Nanobody mutations against a Flavobacteriaceae four-helix bundle protein

Target sequence: MRNFRKLDIWNEARFLAKEVYLVSSKLPSSEQFGLISQINRCVISIPANIAEGSAKDSQKDFIRFLQISLGSAFELESHLILCIELNFFNENDLNLTIDKVQVLQKRISALIKYNQNSTLTL

Starting nanobody (VHH, 122 residues): QVQLVESGGGSVQPGESLRLSCQASGRISSLNNVAWYRQAPGKQRELVARIYTTGFTTYGDSAWGRFTISRDNTRNTVYLQMTSLNVEDTAVYYCNGRRVSPRNLSDVYDYWGRGTQVTVSS

The two are predicted to dock like this:
């Protein structure tokens, strides 16, 4: 059992969620139940699943929740790209946020791989 | 500390092609994205194309359908293949690279090359 508050990926994910909420708040109100809702749900799921996984008894369950978190980070990137393609934002408005999402994906993936390798060797 | 050096610029006639190269002094794969920007005299710098480490690409409106960005990590180089060039493509083309620290998403670095001139004249 881990203290999720000490996990760097949880802290970075919650700071990213604040940034993303500011982005989604600039979408037109017609997207309230479309892109706004989808973006907000997936970005809060990233830190939430890291925290939930940290409470699990088994390393296998921890990995499973990290995989759910990673899936939410991929979904977030897809929505941000769609925001550009639908002309809700200029590419310059979102390219840094997309970079940060991709870095977070790599960090979650690395933690999954680390825990998978530890499971195999133990 | 990444240095970016552009090459491949020159003078061509309308309808011709050029390939620009951007070579990095460090590992280009350590950059979260690499982009080509251009600036014509009296105009603002504008995005031409961007490639992320994931292989995802975005294009500015002026480049759509005519230009292709690609990355070769073994040659440590990003290319911009430009086809169907016209007079309005005359500009200085700049390579830009971004690094977001894998340890701290708030640590963001932008690197710019010195530019390469492309001139399209009839």
């Amino acid at each position: 059992m881990r203290n999720f508050r000490k996990l760097d990926i949880w802290n970075e994910a919650r700071f990213l969620a604040k940034e993303v909420y500011l982005v989604s708040s600039k979408l037109p109100s017609s997207e309230q139940f479309g892109l706004i809702s989808q973006i907000n749900r997936c970005v809060i799921s990233i830190p939430a699943n890291i925290a939930e996984g940290s409470a699990k008894d088994s390393q296998k369950d921890f990995i499973r929740f990290l995989q759910i978190s990673l899936g939410s980070a991929f979904e977030l990137e897809s929505h941000l790209i769609l925001c550009i393609e639908l002309n809700f934002f200029n590419e310059n408005d979102l390219n840094l946020t997309i970079d940060k999402v991709q870095v977070l994906q790599k960090r979650i993936s690395a933690l999954i791989k680390y825990n998978q390798n530890s499971t195999l060797t133990l | 500390q990444v240095q970016l050096v552009e090459s491949g610029g020159g003078s061509v006639q309308p309808g011709e092609s050029l390939r620009l190269s951007c070579q990095a002094s460090g590992r280009i794969s350590s950059l979260n994205n690499v982009a080509w920007y251009r600036q014509a005299p009296g105009k603002q710098r504008e995005l031409v194309a961007r490639i992320y480490t994931t292989g995802f690409t975005t294009y500015g409106d002026s480049a759509w359908g005519r230009f292709t960005i690609s990355r070769d990590n073994t040659r440590n180089t990003v290319y911009l293949q430009m086809t169907s060039l016209n007079v309005e493509d005359t500009a200085v083309y700049y390579c830009n690279g971004r690094r977001v620290s894998p340890r701290n998403l708030s640590d963001v670095y932008d690197y710019w090359g010195r530019g390469t001139q492309v001139t399209v004249s009839s």

The site on this four-helix bundle protein was a helical surface running from target E91 to R107, with E12, E77 and I81 nearby. The binder's CDR2 lay against target I81, E91 and I98, its CDR1 met D99, and its CDR3 stretched from N95 to R107 and E12.

All structures and binding effects here were computed, and only experiments could confirm them. Numbering is sequential along each chain rather than by an antibody scheme, and mutations always refer to the binder.

In round 1, carrying N33F+Y52F+V100N+S101D, the binder was predicted to bind far worse than the running best, then the starting design. No reliable pose emerged. Binder N33 had hydrogen-bonded to target D99, and binder Y52 to target E91. Phenylalanine can make neither bond, which may explain the drop. V100N also put a polar group against the hydrophobic target V103.

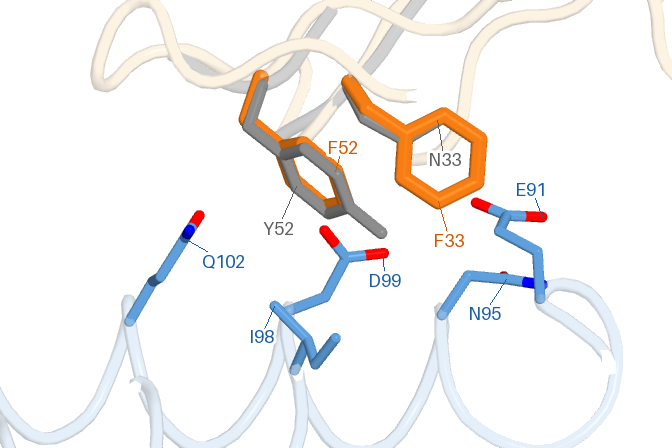
Y52F and N33F on the earlier pose near target E91 and D99, with old side chains gray, new ones orange and target residues blue. Only one of the repeated predictions is pictured each time, with dashes for its possible hydrogen bonds; the text goes by what most predictions agree on, which may be fewer bonds.

Relative to the running best, N33K+T54N+T58R+V108K in round 2 probably bound far worse. The model could not place it with confidence. Positive charges might seem suited to target D99 and E91, but long side chains may not have fitted where the short binder N33 and T58 had bonded to them. V108K also replaced a hydrophobic contact with target L96.

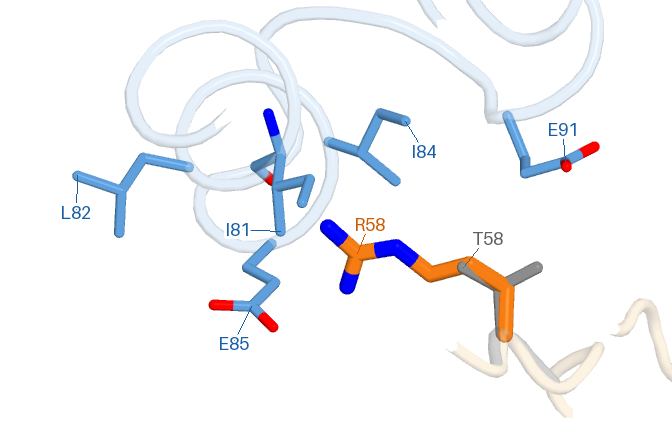
T58R on the earlier pose, near target I81, E85 and E91.

Round 3 tested Y52L+R98P+V100Q+N104T and gave a far looser predicted binder than the running best, with no dependable pose. Binder R98 had formed a salt bridge with target D99, hydrogen-bonded to N95 and rested on L96. Proline offers neither the charge nor the reach, and leucine at binder 52 lacked the hydroxyl for target E91.

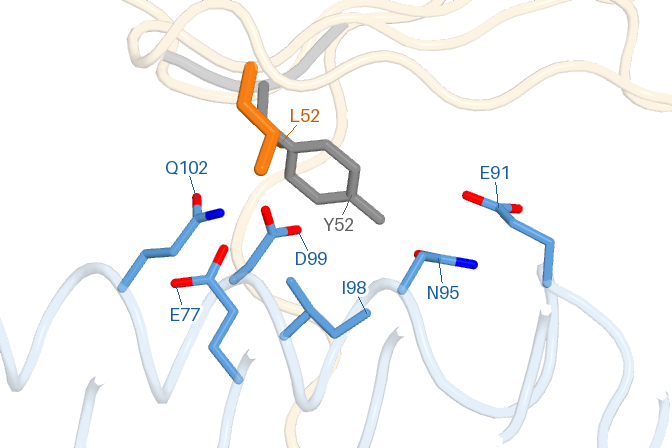
Y52L on the earlier pose, near target E91 and I98.

Carrying Y52K+T53A+F56Y+S101V, the round 4 binder was expected to bind far worse than the running best. Its placement was uncertain. Lysine could in principle pair with target E91, but it lacks the ring that binder Y52 had laid on target I98. T53A removed the hydroxyl that bonded to target K106, though the cost of that could not be separated from the rest.

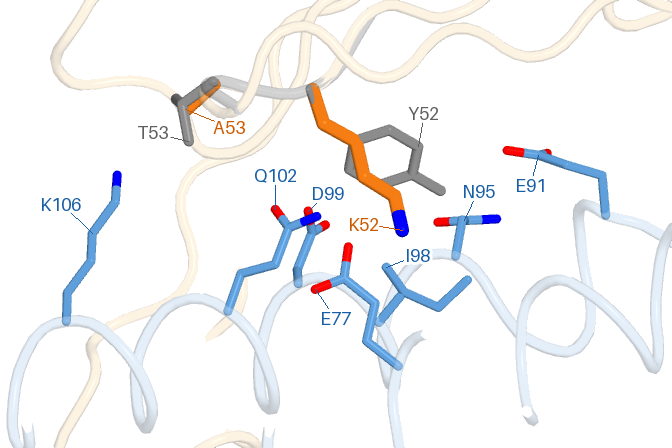
Y52K and T53A on the earlier pose, near target E91, I98 and K106.

Against the running best, N33T+T53S+R103G+V108Y in round 5 was predicted to bind far worse. No convincing pose was found. Binder positions 33 and 53 could still have donated hydrogen bonds, and binder R103 had only grazed the target, so the contacts gave no clear explanation. Tyrosine may have been too bulky where binder V108 met target L96.

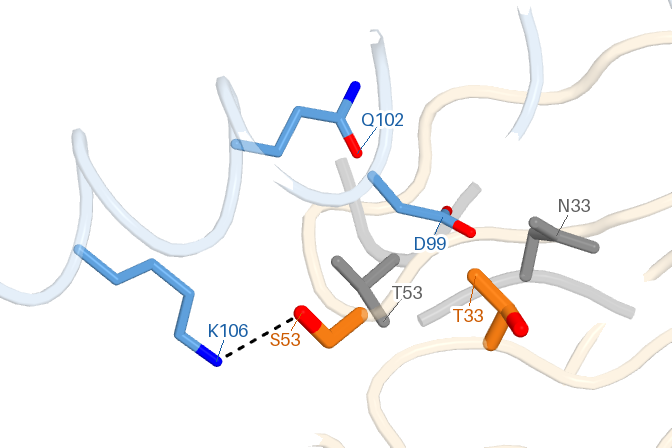
T53S and N33T, with target D99, Q102 and K106.

Round 6 evaluated Y52V+T54H+F56L+L105Q, a far weaker predicted binder than the running best. The model settled on no pose. Binder L105 had nestled among target E12, K100 and V103, where polar glutamine was probably a poorer fit. CDR2 also lost the aromatic rings that had covered target I98 and I81.

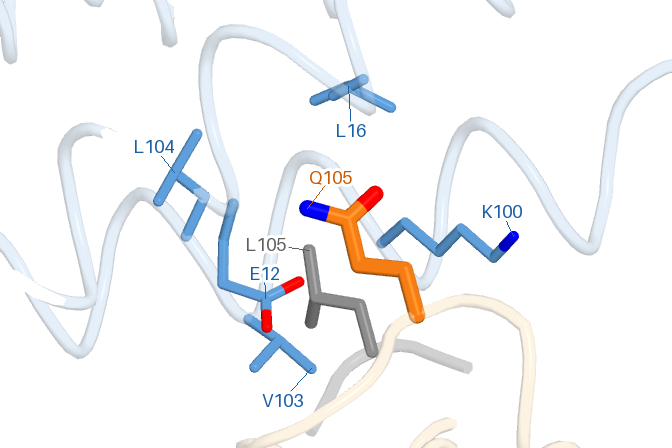
L105Q on the earlier pose, near target E12, K100 and V103.

With R50G+T53L+R98S+V100D in round 7, computed binding was far worse than for the running best. The binder's position was unresolved. The mutations removed the salt bridges from binder R50 to target E91 and from binder R98 to target D99. They also added an aspartate near that same D99, plausibly turning attraction into repulsion.

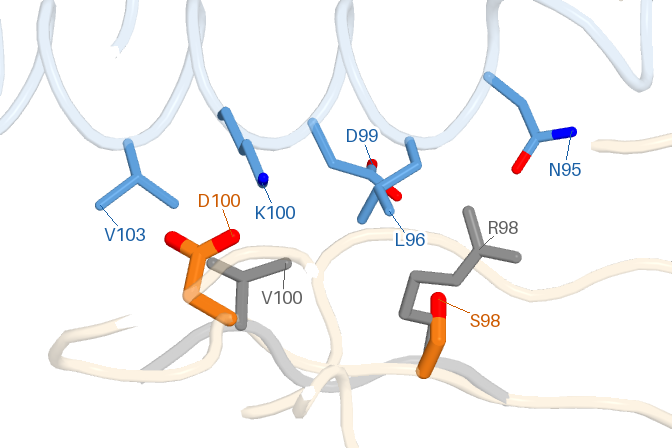
V100D and R98S on the earlier pose, near target D99 and V103.

Relative to the running best, F56Y+R98K+V100A+L105Y in round 8 probably bound far worse. No trustworthy pose resulted. Lysine kept the charge of binder R98, but not the branched guanidinium group that suits bonding to target N95 and D99 together. Beside target V103, alanine at binder 100 offered less surface, and tyrosine at binder 105 may have offered too much.

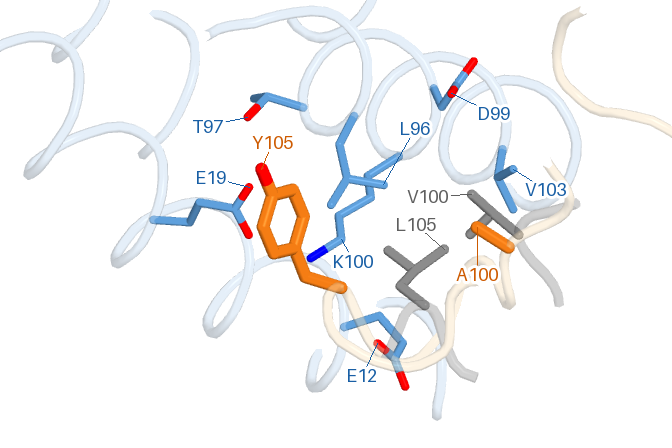
L105Y and V100A on the earlier pose, near target K100 and V103.

Round 9 tried N33D+Y52K+F56P+R98A, and the result was a far looser predicted binder than the running best, without a credible pose. Target D99 lost its salt bridge to binder R98 and would have faced a like charge at binder 33. The rings of binder Y52 and F56 were gone too, and proline may have distorted CDR2.

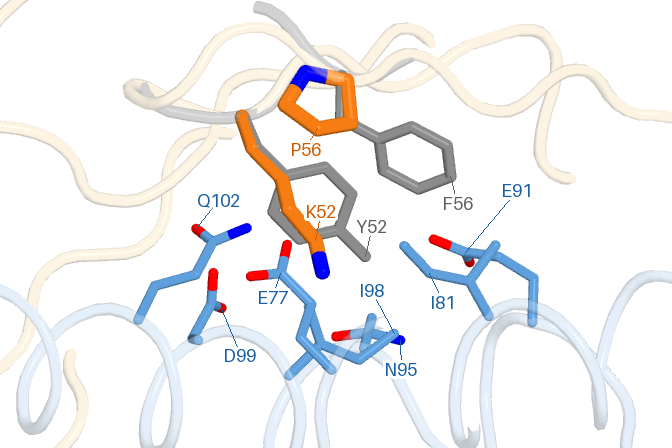
Y52K and F56P on the earlier pose, near target I81, E91 and I98.

Carrying T54I+F56W+R98K+R103N, the round 10 binder was modelled as binding far worse than the running best. Its pose was again uncertain. Binder T54 and R103 had hardly contacted the target. Suspicion therefore fell on the loss of binder R98 and on the larger ring beside target I81, although isoleucine may also have suited the polar target E77 and Q102 poorly.

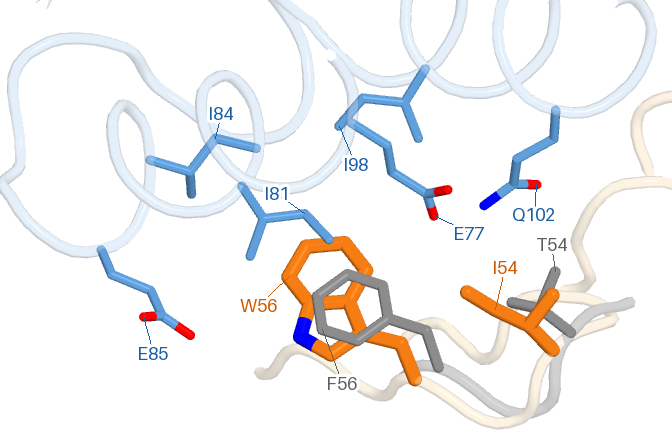
F56W and T54I, with target E77, I81 and Q102.

Compared with the running best, Y52T+T58F+R98N+P102L in round 11 was expected to bind far worse. It could not be positioned reliably. Threonine and asparagine were probably too short to reach the partners of binder Y52 and R98, and T58F removed a hydrogen bond to target E91. Binder P102 had bonded to target R107 through its backbone, which leucine may have held less rigidly.

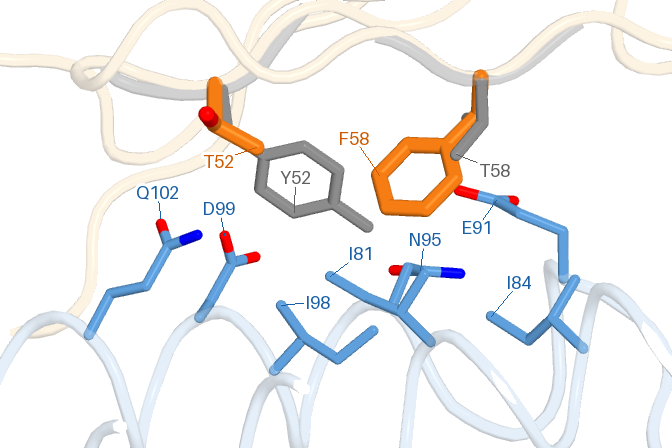
Y52T and T58F on the earlier pose, near target E91 and I98.

Round 12 evaluated N33S+T53A+T54S+R103E, a tighter predicted binder than the running best, and these mutations were carried forward. Binder S33 kept the hydrogen bond to target D99, while binder R98 gained packing on that residue. Where binder T54 had only brushed target Q102, S54 hydrogen-bonded to it through both backbone and side chain. Binder A53 gave up the bond to target K106, so that bond appeared dispensable. Binder E103, like the arginine before it, scarcely met target E12 and R107. Smaller side chains may have let the loops settle closer, but no single mutation could be credited.

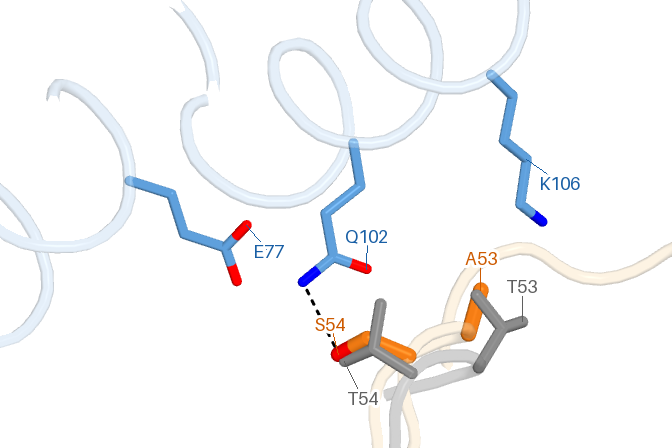
T54S and T53A, with target E77, Q102 and K106.

Carrying Y52H+R98E+P102M+N104R, the round 13 binder was predicted to bind far worse than the new running best. No dependable pose was obtained. R98E reversed the charge facing target D99, making repulsion likely. Histidine is shorter than binder Y52, which by now lay across target N95, I98 and D99 while bonding to E91.

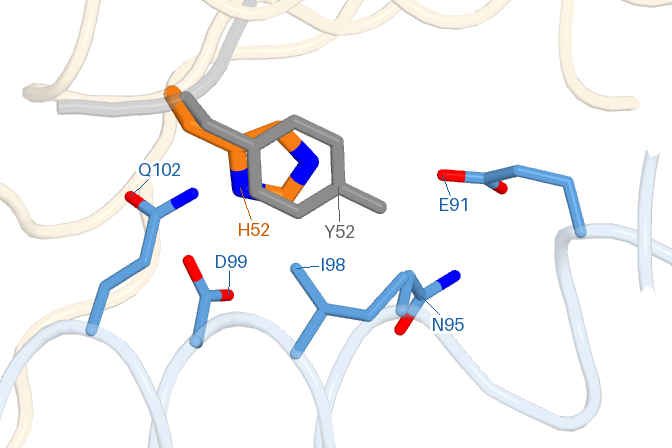
Y52H on the earlier pose, near target E91, N95, I98 and D99.

Relative to the running best, Y52F+S54Q+R98K+L105M in round 14 probably bound far worse. Although most of these swaps were conservative, the model found no convincing placement. Phenylalanine lacked the hydroxyl for target E91, lysine again stood in for arginine at target D99, and glutamine may have been too long to reproduce the bonds from binder S54 to target Q102.

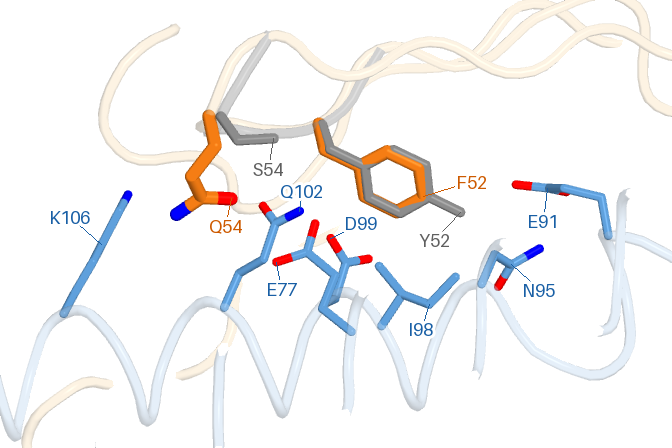
Y52F and S54Q on the earlier pose, near target E91 and Q102.

Round 15 tested F56R+T57L+T58A+V100I, which gave a tighter predicted binder than the running best and was carried forward. Binder R56 still rested on target I81, as phenylalanine had, and added a salt bridge to target E91. Arginine suits such a spot because its charged tip sits on a long hydrocarbon stem. Around target E91, binder R50 lost its salt bridge, A58 kept the packing of threonine without its hydrogen bond, and Y52 gained packing.

In CDR3, binder I100 extended the valine's contact with target V103 to D99 and K100, while binder position 57 made no lasting contact before or after. The new salt bridge and the broader packing were both plausible sources of the gain.

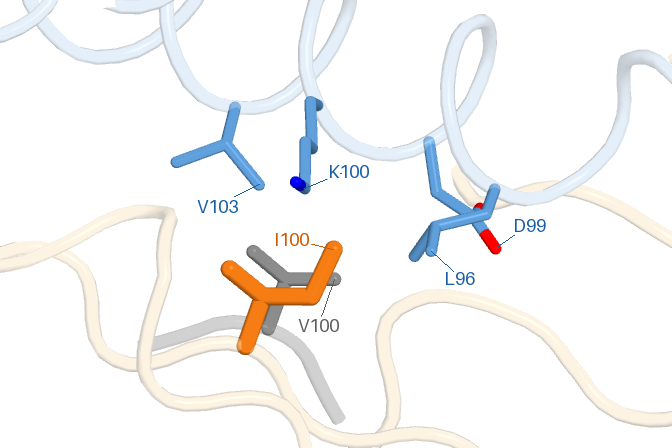
V100I, with target D99, K100 and V103.

With Y52H+S54G+N104F+L105F in round 16, computed binding was far worse than for the running best. The pose could not be established. Histidine again replaced binder Y52, and glycine removed the hydroxyl that bonded to target Q102. Binder L105 had packed among target E12, K100 and V103, with a backbone hydrogen bond to E12, and a rigid ring may have disturbed that fit.

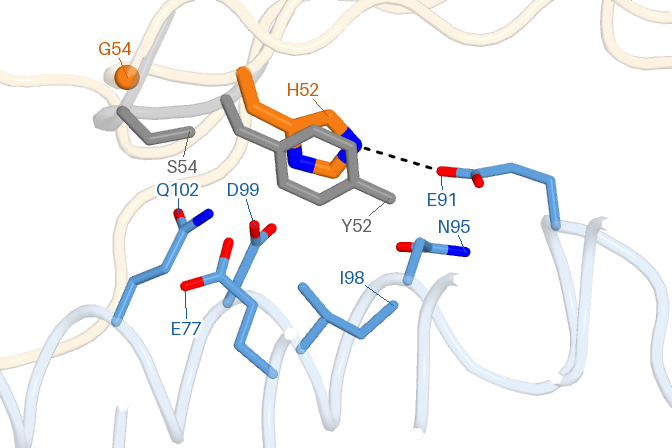
Y52H and S54G, with target E91, I98 and Q102.

The best design overall came from round 15 and carried N33S+T53A+T54S+F56R+T57L+T58A+V100I+R103E. It was predicted to bind far better than the start, with a confidently modelled interface.

Final sequence: QVQLVESGGGSVQPGESLRLSCQASGRISSLNSVAWYRQAPGKQRELVARIYASGRLAYGDSAWGRFTISRDNTRNTVYLQMTSLNVEDTAVYYCNGRRISPENLSDVYDYWGRGTQVTVSS

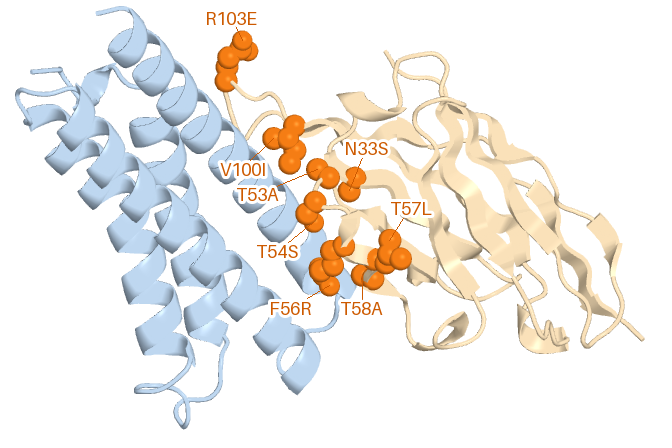
The whole final complex, with the target pale blue, the binder pale orange and side chains that differ from the start as orange spheres.

The predictions favored a binder that surrounds target E91 and D99 with hydrogen-bond donors and positive charge while covering the hydrophobic residues beside them. Binder Y52 and R98 appeared central, the tyrosine spanning target E91 to D99 and the arginine engaging N95, L96 and D99. The best design also had arginine at binder 56 for target I81 and E91, serines at binder 33 and 54 for target D99 and Q102, and alanines at binder 53 and 58. Along CDR3, the predictions favored aliphatic side chains, with binder I100 and L105 against target K100 and V103 and binder V108 on target L96, while binder P102 offered its backbone to target R107. In the framework, binder Y37 bonded to target N92 and binder L47 packed on target E91.

The predictions argued against replacing binder Y52 or R98, even with phenylalanine or lysine, against acidic residues facing target D99, and against polar or aromatic replacements for the aliphatic CDR3 contacts. Because every mutation came in a group, these preferences remain inferences from combinations.